# Nanobody design against a HicB-like antitoxin domain protein

A loop threonine, touched by all three CDRs of the starting nanobody, marks this site on the HicB-like antitoxin of toxin-antitoxin system domain-containing protein. All structures and binding effects here are computed estimates, not measurements.

Target sequence: MIELEYSLIIEATEEPDYFGFYSPDLEGFTGIGHSVEDCLYKAKWGMIEHVDLLKEQGLPVPPKNPDPKIIIQNEQRLESVTS

Starting nanobody: QVQLQESGGGLVQAGGSLRLSCAASGRTSSISIMGWYRQAPGKEREFVATISIFGRTNYADSVKGRFTISRDNAKNTVYLQMNSLKPEDTAVYYCAAPSPDFVSILLKKPEDYDYWGQGTQVTVSS

Co-folded model of the target and the binder:
Amino acid sequence: MIELEYSLIIEATEEPDYFGFYSPDLEGFTGIGHSVEDCLYKAKWGMIEHVDLLKEQGLPVPPKNPDPKIIIQNEQRLESVTS
Amino acid sequence: QVQLQESGGGLVQAGGSLRLSCAASGRTSSISIMGWYRQAPGKEREFVATISIFGRTNYADSVKGRFTISRDNAKNTVYLQMNSLKPEDTAVYYCAAPSPDFVSILLKKPEDYDYWGQGTQVTVSS
């Protein structure tokens, strides 16, 4: 089981191999994966990278989440233009 | 694999405004982050702004409050609205995207970006 220090939201799309992810605990952390497992793997290492960037840039590092959640949900679409 | 094309540059007087566009084409579903960089003559490329597919933004201190990055995901297009322009904003502006393995809008190093447009010139006269 992948242990994360921050909560992760994975968004499933209509495309079977296209998932988005972000964290409500880490503003600006975002990615794309080919599966839920791919998202989890990328998020584990990507959260470490994001925290390192915060430190390098002298920005506040959010406290570790004592009870991080991994949530899989349908894509929340922004308003789109009909083609 | 991914092509980026800037437009909207030009000559403008100090205090004026310009809006740059960056259209992405090709395999755009692999792009979670897009950004703007600029390069003045004799200087290194400088980070300007980034935006994620979820609308989160990051700005260089020198442009905060004057520039706004925005994104139209349906058109795979990113915009840079530049207000209150100063002569020191004169540069070639580049749109860029990192490899899909990168997961932070805090990426500022040009080396982490794989895809670049050809650039559009912005000239701000005093």

Numbering is sequential along each chain and follows no antibody scheme. Every mutation is in the binder and is made on the incumbent, the best design so far.

Design 1. The mutations p.Phe102Arg and p.Val103Ser alter CDR3, where Phe102 rests on target Glu49 and Val103 on target Phe21, Phe29 and Gly46. For this variant, binding is predicted to improve greatly, making it the incumbent. Arg102 forms a salt bridge with Glu49, plausibly suiting the acid better than a phenyl ring does. Ser103 keeps both aromatic contacts and a backbone hydrogen bond to target Thr30. Neither mutation is tested alone.

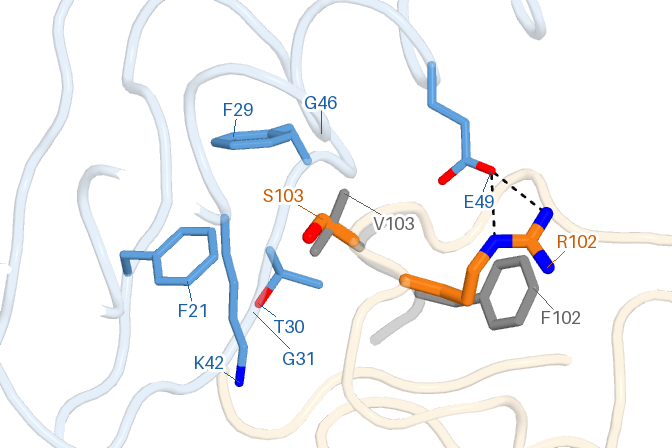
Close-up of p.Phe102Arg and p.Val103Ser near target Phe29, Thr30 and Glu49, with old side chains gray, new ones orange and target residues blue. These views use one predicted model apiece and draw its polar contacts as dashes; some don't hold up in repeat predictions, and the text doesn't count them.

Design 2. In CDR3, p.Arg102Lys changes the partner of target Glu49, and p.Leu106Trp replaces a leucine lying against target His50, Leu53, Leu54 and Leu59. The mutations compromise predicted affinity. Lys102 keeps the salt bridge, but Trp106 loses His50, so the bulky indole may fit this helical patch less well.

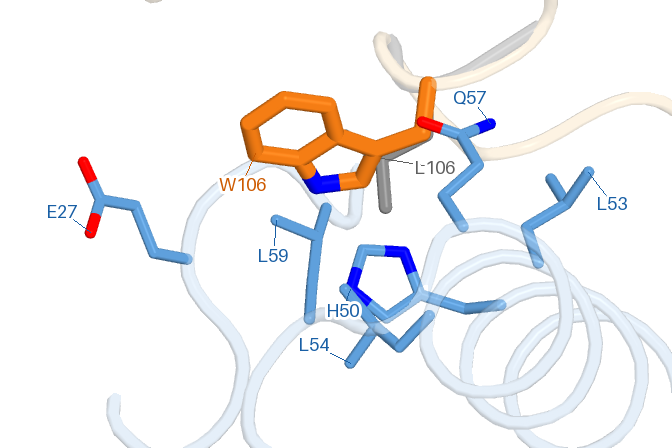
The p.Leu106Trp mutation beside target His50, Leu53, Leu54 and Leu59.

Design 3. Here p.Phe54Leu removes a CDR2 ring that contacts target Glu11, Gly20, Phe21 and Tyr22, while p.Leu106Gln puts an amide by the target's leucine patch. Owing to the pair, the modelled complex weakens sharply. The binder cannot be placed reliably, so lost hydrophobic packing is only a guess.

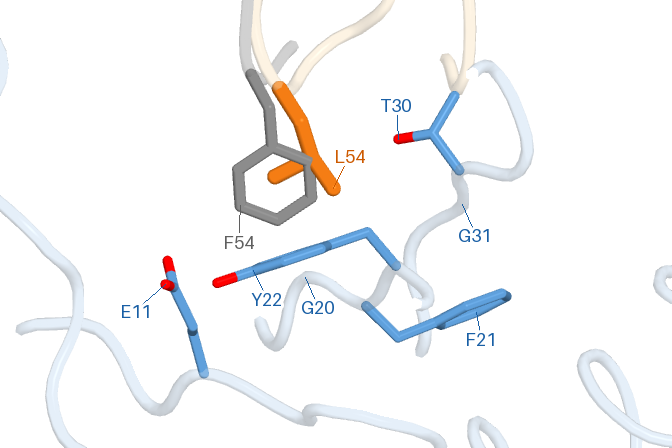
The p.Phe54Leu variant laid onto the earlier pose, near target Glu11, Phe21 and Tyr22.

Design 4. The same ring is replaced in p.Phe54Asn, while p.Asp101Tyr changes a CDR3 residue that grazes target Lys42. Given both, predicted binding drops steeply. The binder shifts, bringing Asn54 to target Glu27, while Tyr101 hydrogen-bonds to target Glu11 and contacts Tyr18, Gly20, Gly31 and Ile32. The tyrosine seems to claim part of the vacated surface without making up the loss.

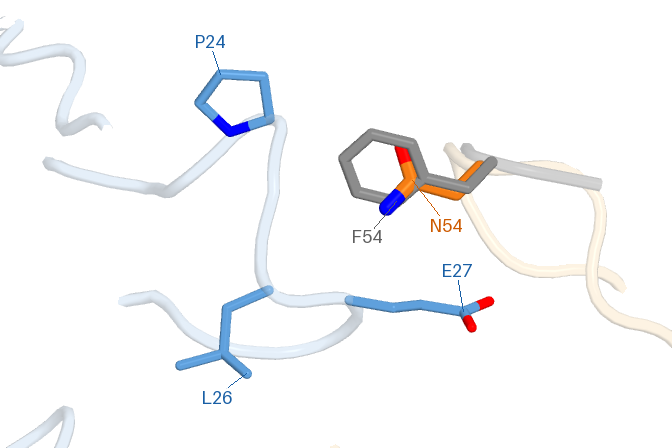
The p.Phe54Asn mutation near target Pro24, Leu26 and Glu27, with the old binder laid onto the new pose.

Design 5. The mutations p.Ser52Phe in CDR2 and p.Asp101Phe and p.Leu106Tyr in CDR3 replace residues that respectively touch target Thr30, graze Lys42 and cover the leucine patch. For this trio, computed binding is much lower. No dependable arrangement emerges, though three added rings might crowd the interface.

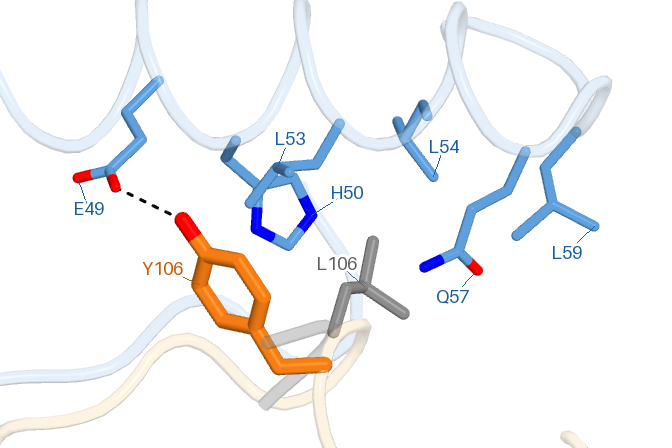
The p.Leu106Tyr mutation with target His50, Leu53, Leu54 and Gln57.

Design 6. In CDR3, p.Pro100Trp replaces a proline just reaching target Lys42, and p.Leu107Tyr a leucine resting on target Leu53. For this variant, binding is expected to deteriorate badly. Its placement is uncertain, so contacts offer no explanation. Added bulk or a less constrained loop could be responsible.

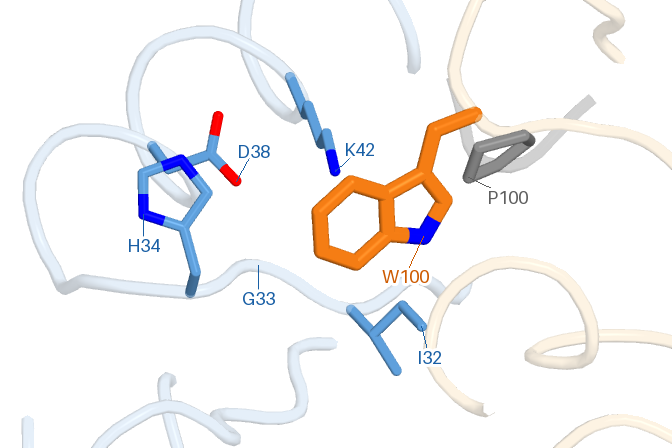
The p.Pro100Trp variant laid onto the earlier pose, near target Ile32, Asp38 and Lys42.

Design 7. The CDR2 mutation p.Ile53Leu affects light contacts around target Ile32, while p.Ser103Asp changes the serine against target Phe21 and Phe29. The mutations severely compromise predicted affinity. The binding geometry is unresolved, but burying a carboxylate beside aromatic rings is generally costly.

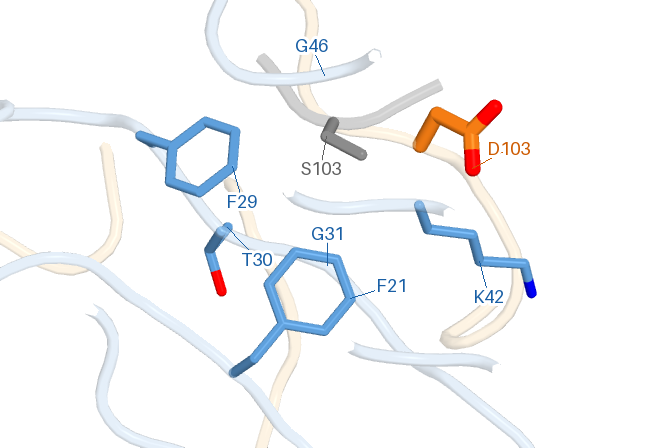
The p.Ser103Asp mutation beside target Phe21, Phe29 and Thr30.

Design 8. With p.Ser103Leu and p.Leu106Val, the side chain facing the target's two phenylalanines grows, and the one on its leucine patch shortens. Owing to these mutations, the modelled complex weakens greatly. Leu103 adds contacts with target Thr30, Lys42 and Gly46, whereas Val106 loses target Leu53, Leu59 and a backbone hydrogen bond to Gln57. Crowding at 103, insufficient reach at 106, or both may be at work.

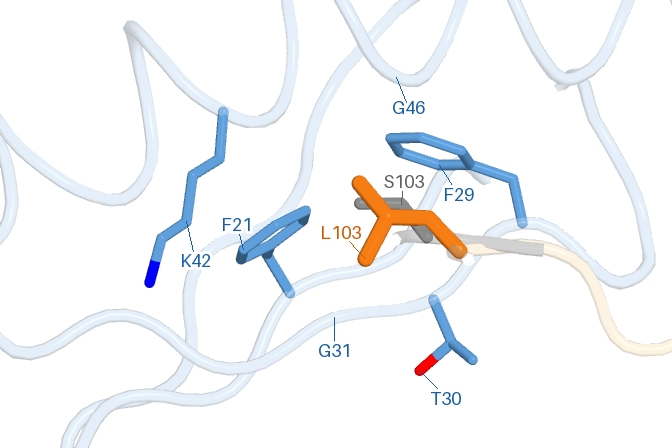
The p.Ser103Leu mutation among target Phe21, Phe29, Lys42 and Gly46.

Design 9. In CDR1, p.Ile33Val trims a residue on target Thr30, and in CDR3, p.Lys109Tyr replaces the salt-bridge partner of target Glu56. Given the pair, predicted binding drops markedly. Both new side chains only brush those partners, suggesting that the packing, the charge pair or both matter.

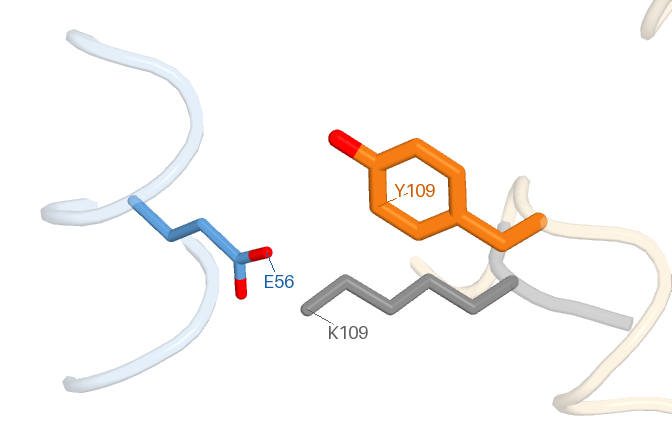
The p.Lys109Tyr mutation beside target Glu56.

Design 10. The CDR1 mutation p.Ser32Asn changes a serine on target Gly31 and Ile32, while p.Ser99Thr and p.Asp114Ala alter CDR3 residues with no lasting target contact. For this trio, computed binding is higher, and all three carry forward. Asn32 hydrogen-bonds to the backbone of target Thr30, binder Ile53 and Phe54 reach target Leu78, and Phe54 also meets target Arg77. The longer polar side chain may help, although indirect effects from 99 and 114 remain possible.

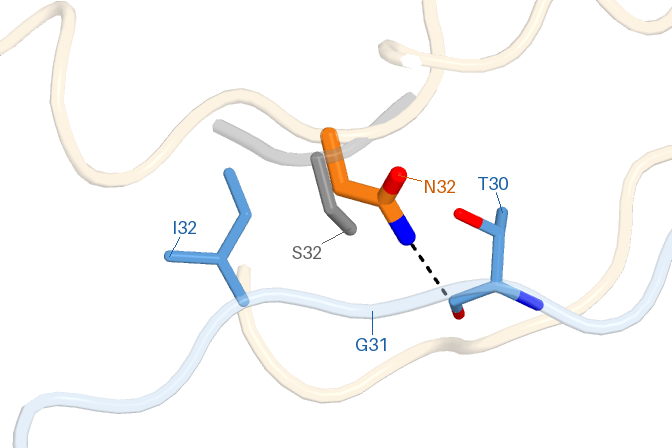
The p.Ser32Asn mutation with target Thr30, Gly31 and Ile32.

Design 11. Here p.Asn32Val removes that amide, p.Ile53Phe enlarges a residue on target Ile32 and Leu78, and p.Phe54His changes the ring spanning the target's strands, Arg77 and Leu78. For this variant, binding is predicted to deteriorate. Val32 loses the hydrogen bond, Phe53 makes only glancing contact, and His54 keeps only target Tyr22. A smaller, more polar ring probably covers this surface poorly.

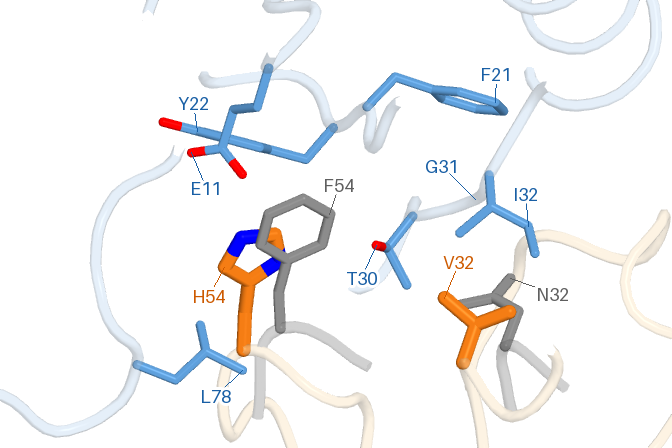
The p.Phe54His and p.Asn32Val mutations near target Phe21, Tyr22, Thr30 and Ile32.

Design 12. The mutations p.Asn32Ala and p.Ser103Val replace two side chains that hydrogen-bond to the backbone of target Thr30. They compromise predicted affinity. Both side-chain bonds disappear, although Val103 keeps its main-chain bond and packs more widely. Extra nonpolar contact apparently does not repay the lost polar interactions.

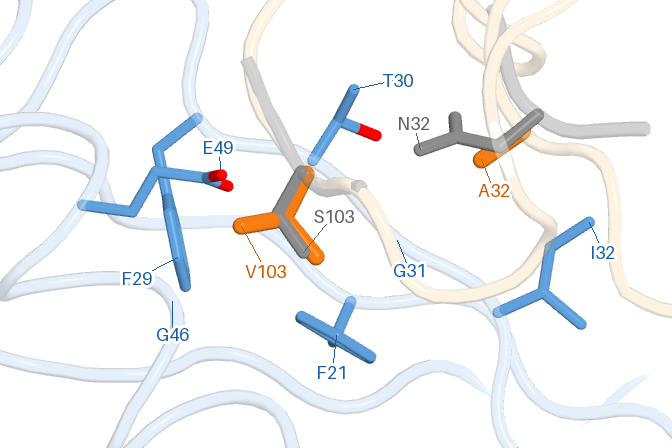
The p.Ser103Val and p.Asn32Ala mutations around target Phe29, Thr30 and Ile32.

Design 13. In CDR1, p.Ile31Leu changes a residue grazing target Ile32, and in CDR2, p.Ser52Asp changes one resting on target Thr30. Owing to the pair, the modelled complex strengthens, and this design becomes the incumbent. Asp52 hydrogen-bonds to Thr30 while Leu31 stays peripheral, making the aspartate the likelier contributor. Nearby, binder Arg56 trades a salt bridge with target Glu27 for a bond to the backbone of target Phe29, and binder Asn32 releases the Thr30 backbone.

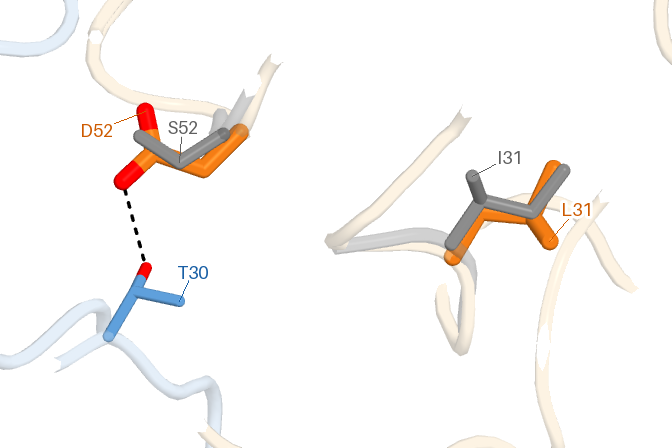
The p.Ser52Asp and p.Ile31Leu mutations with target Thr30.

Design 14. The mutation p.Gly55Ile adds bulk at a CDR2 position without stable target contact, and p.Arg102Gly removes the side chain paired with target Glu49. Given both, predicted binding drops sharply. The binder shifts, the salt bridge is gone, and Ile55 finds no partner. Lost charge pairing and altered loop flexibility are both plausible causes.

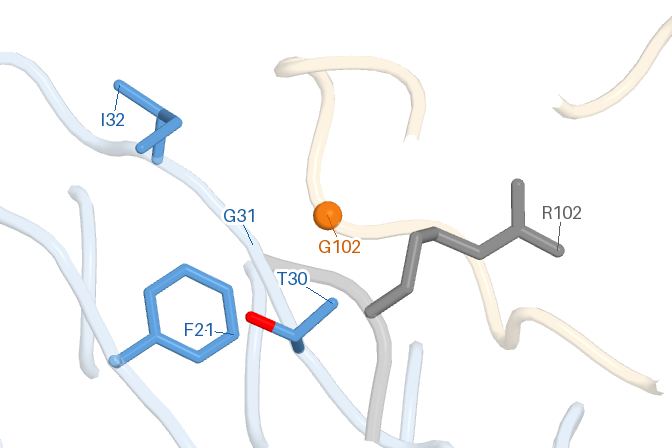
The p.Arg102Gly mutation near target Phe21, Thr30 and Ile32, with the old binder laid onto the new pose.

Design 15. Here p.Gly55Glu changes the same glycine, and p.Ser104Thr adds a methyl to the CDR3 serine hydrogen-bonded to target His50. For this pair, computed binding is lower. Thr104 keeps the bond and touches target Glu49, but binder Arg102 and Ser103 each lose a contact with that acid. The methyl may nudge its neighbours, or Glu55, which has no target partner, may disturb CDR2.

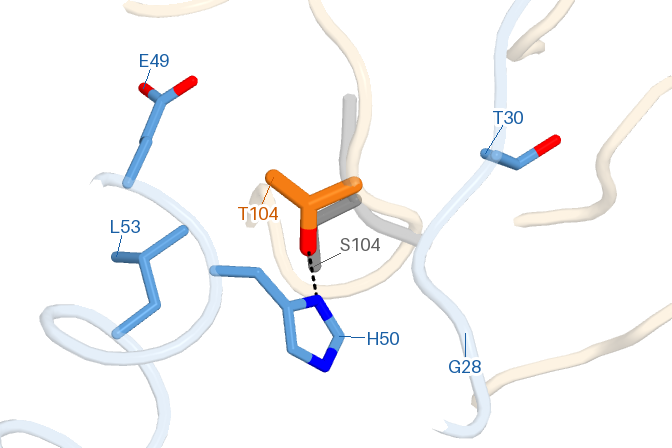
The p.Ser104Thr mutation beside target Glu49, His50 and Leu53.

Design 16. The mutation p.Leu31Ile reverts a residue skimming target Tyr18 and Ile32, p.Asp101Gly changes one now without steady contact, and p.Ser103Leu replaces the serine at target Phe29, Thr30 and Gly46. For this variant, binding is expected to deteriorate greatly. Leu103 touches more of the target but lacks the hydroxyl that bonds to Thr30. Together with design 8, this suggests leucine suits the position poorly, though Gly101 may also loosen CDR3.

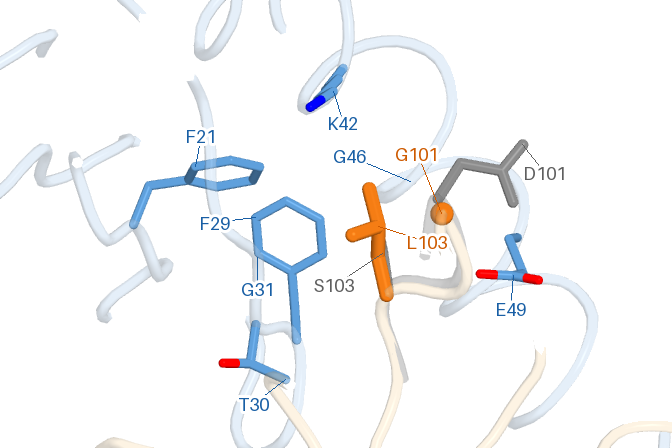
The p.Ser103Leu and p.Asp101Gly mutations near target Phe29, Thr30, Lys42 and Gly46.

Design 17. The mutations p.Arg56Tyr, p.Arg102Leu and p.Ile105Pro respectively replace the partners of the target's Phe29 backbone, Glu49 side chain and Gly28 backbone. They severely compromise predicted affinity. No trustworthy structure results, but leucine cannot form a salt bridge, and proline lacks the amide hydrogen that CDR3 may need to pair with Gly28.

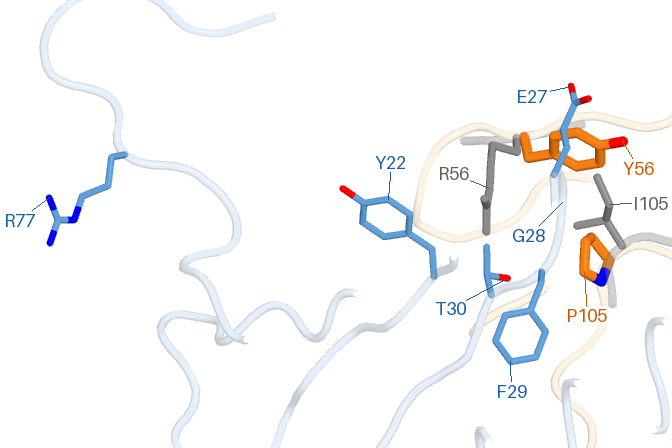
The p.Arg56Tyr and p.Ile105Pro mutations near target Glu27, Gly28, Phe29 and Arg77.

The best overall is design 13, which has a confidently modelled interface and is predicted to bind far better than the start. It carries p.Ile31Leu, p.Ser32Asn, p.Ser52Asp, p.Ser99Thr, p.Phe102Arg, p.Val103Ser and p.Asp114Ala.

Final nanobody: QVQLQESGGGLVQAGGSLRLSCAASGRTSSLNIMGWYRQAPGKEREFVATIDIFGRTNYADSVKGRFTISRDNAKNTVYLQMNSLKPEDTAVYYCAAPTPDRSSILLKKPEDYAYWGQGTQVTVSS

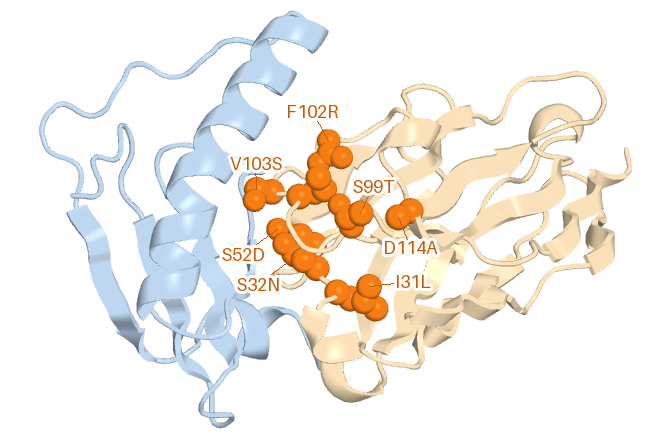
The whole final complex, with the target pale blue, the binder pale orange and side chains that differ from the start as orange spheres.

Because mutations always come in groups, preferences at single positions are inferences. The predictions favor compact hydrogen-bonding side chains around target Thr30, namely binder Asn32, Asp52 and Ser103, with Ile33 packed alongside. They also favor a CDR3 backbone that pairs with target Thr30 and Gly28 through positions 103 and 105, and a serine at 104 for target His50.

The favored hydrophobic anchors are a phenyl ring at binder position 54, against target Gly20 to Tyr22, and leucine at 106, against the target's leucine patch. Positive side chains, Arg102 and Lys109, complement target Glu49 and Glu56. The predictions argue against removing those charges, shrinking either anchor or making it polar, putting leucine or an acid at 103, and adding large aromatic residues to CDR3.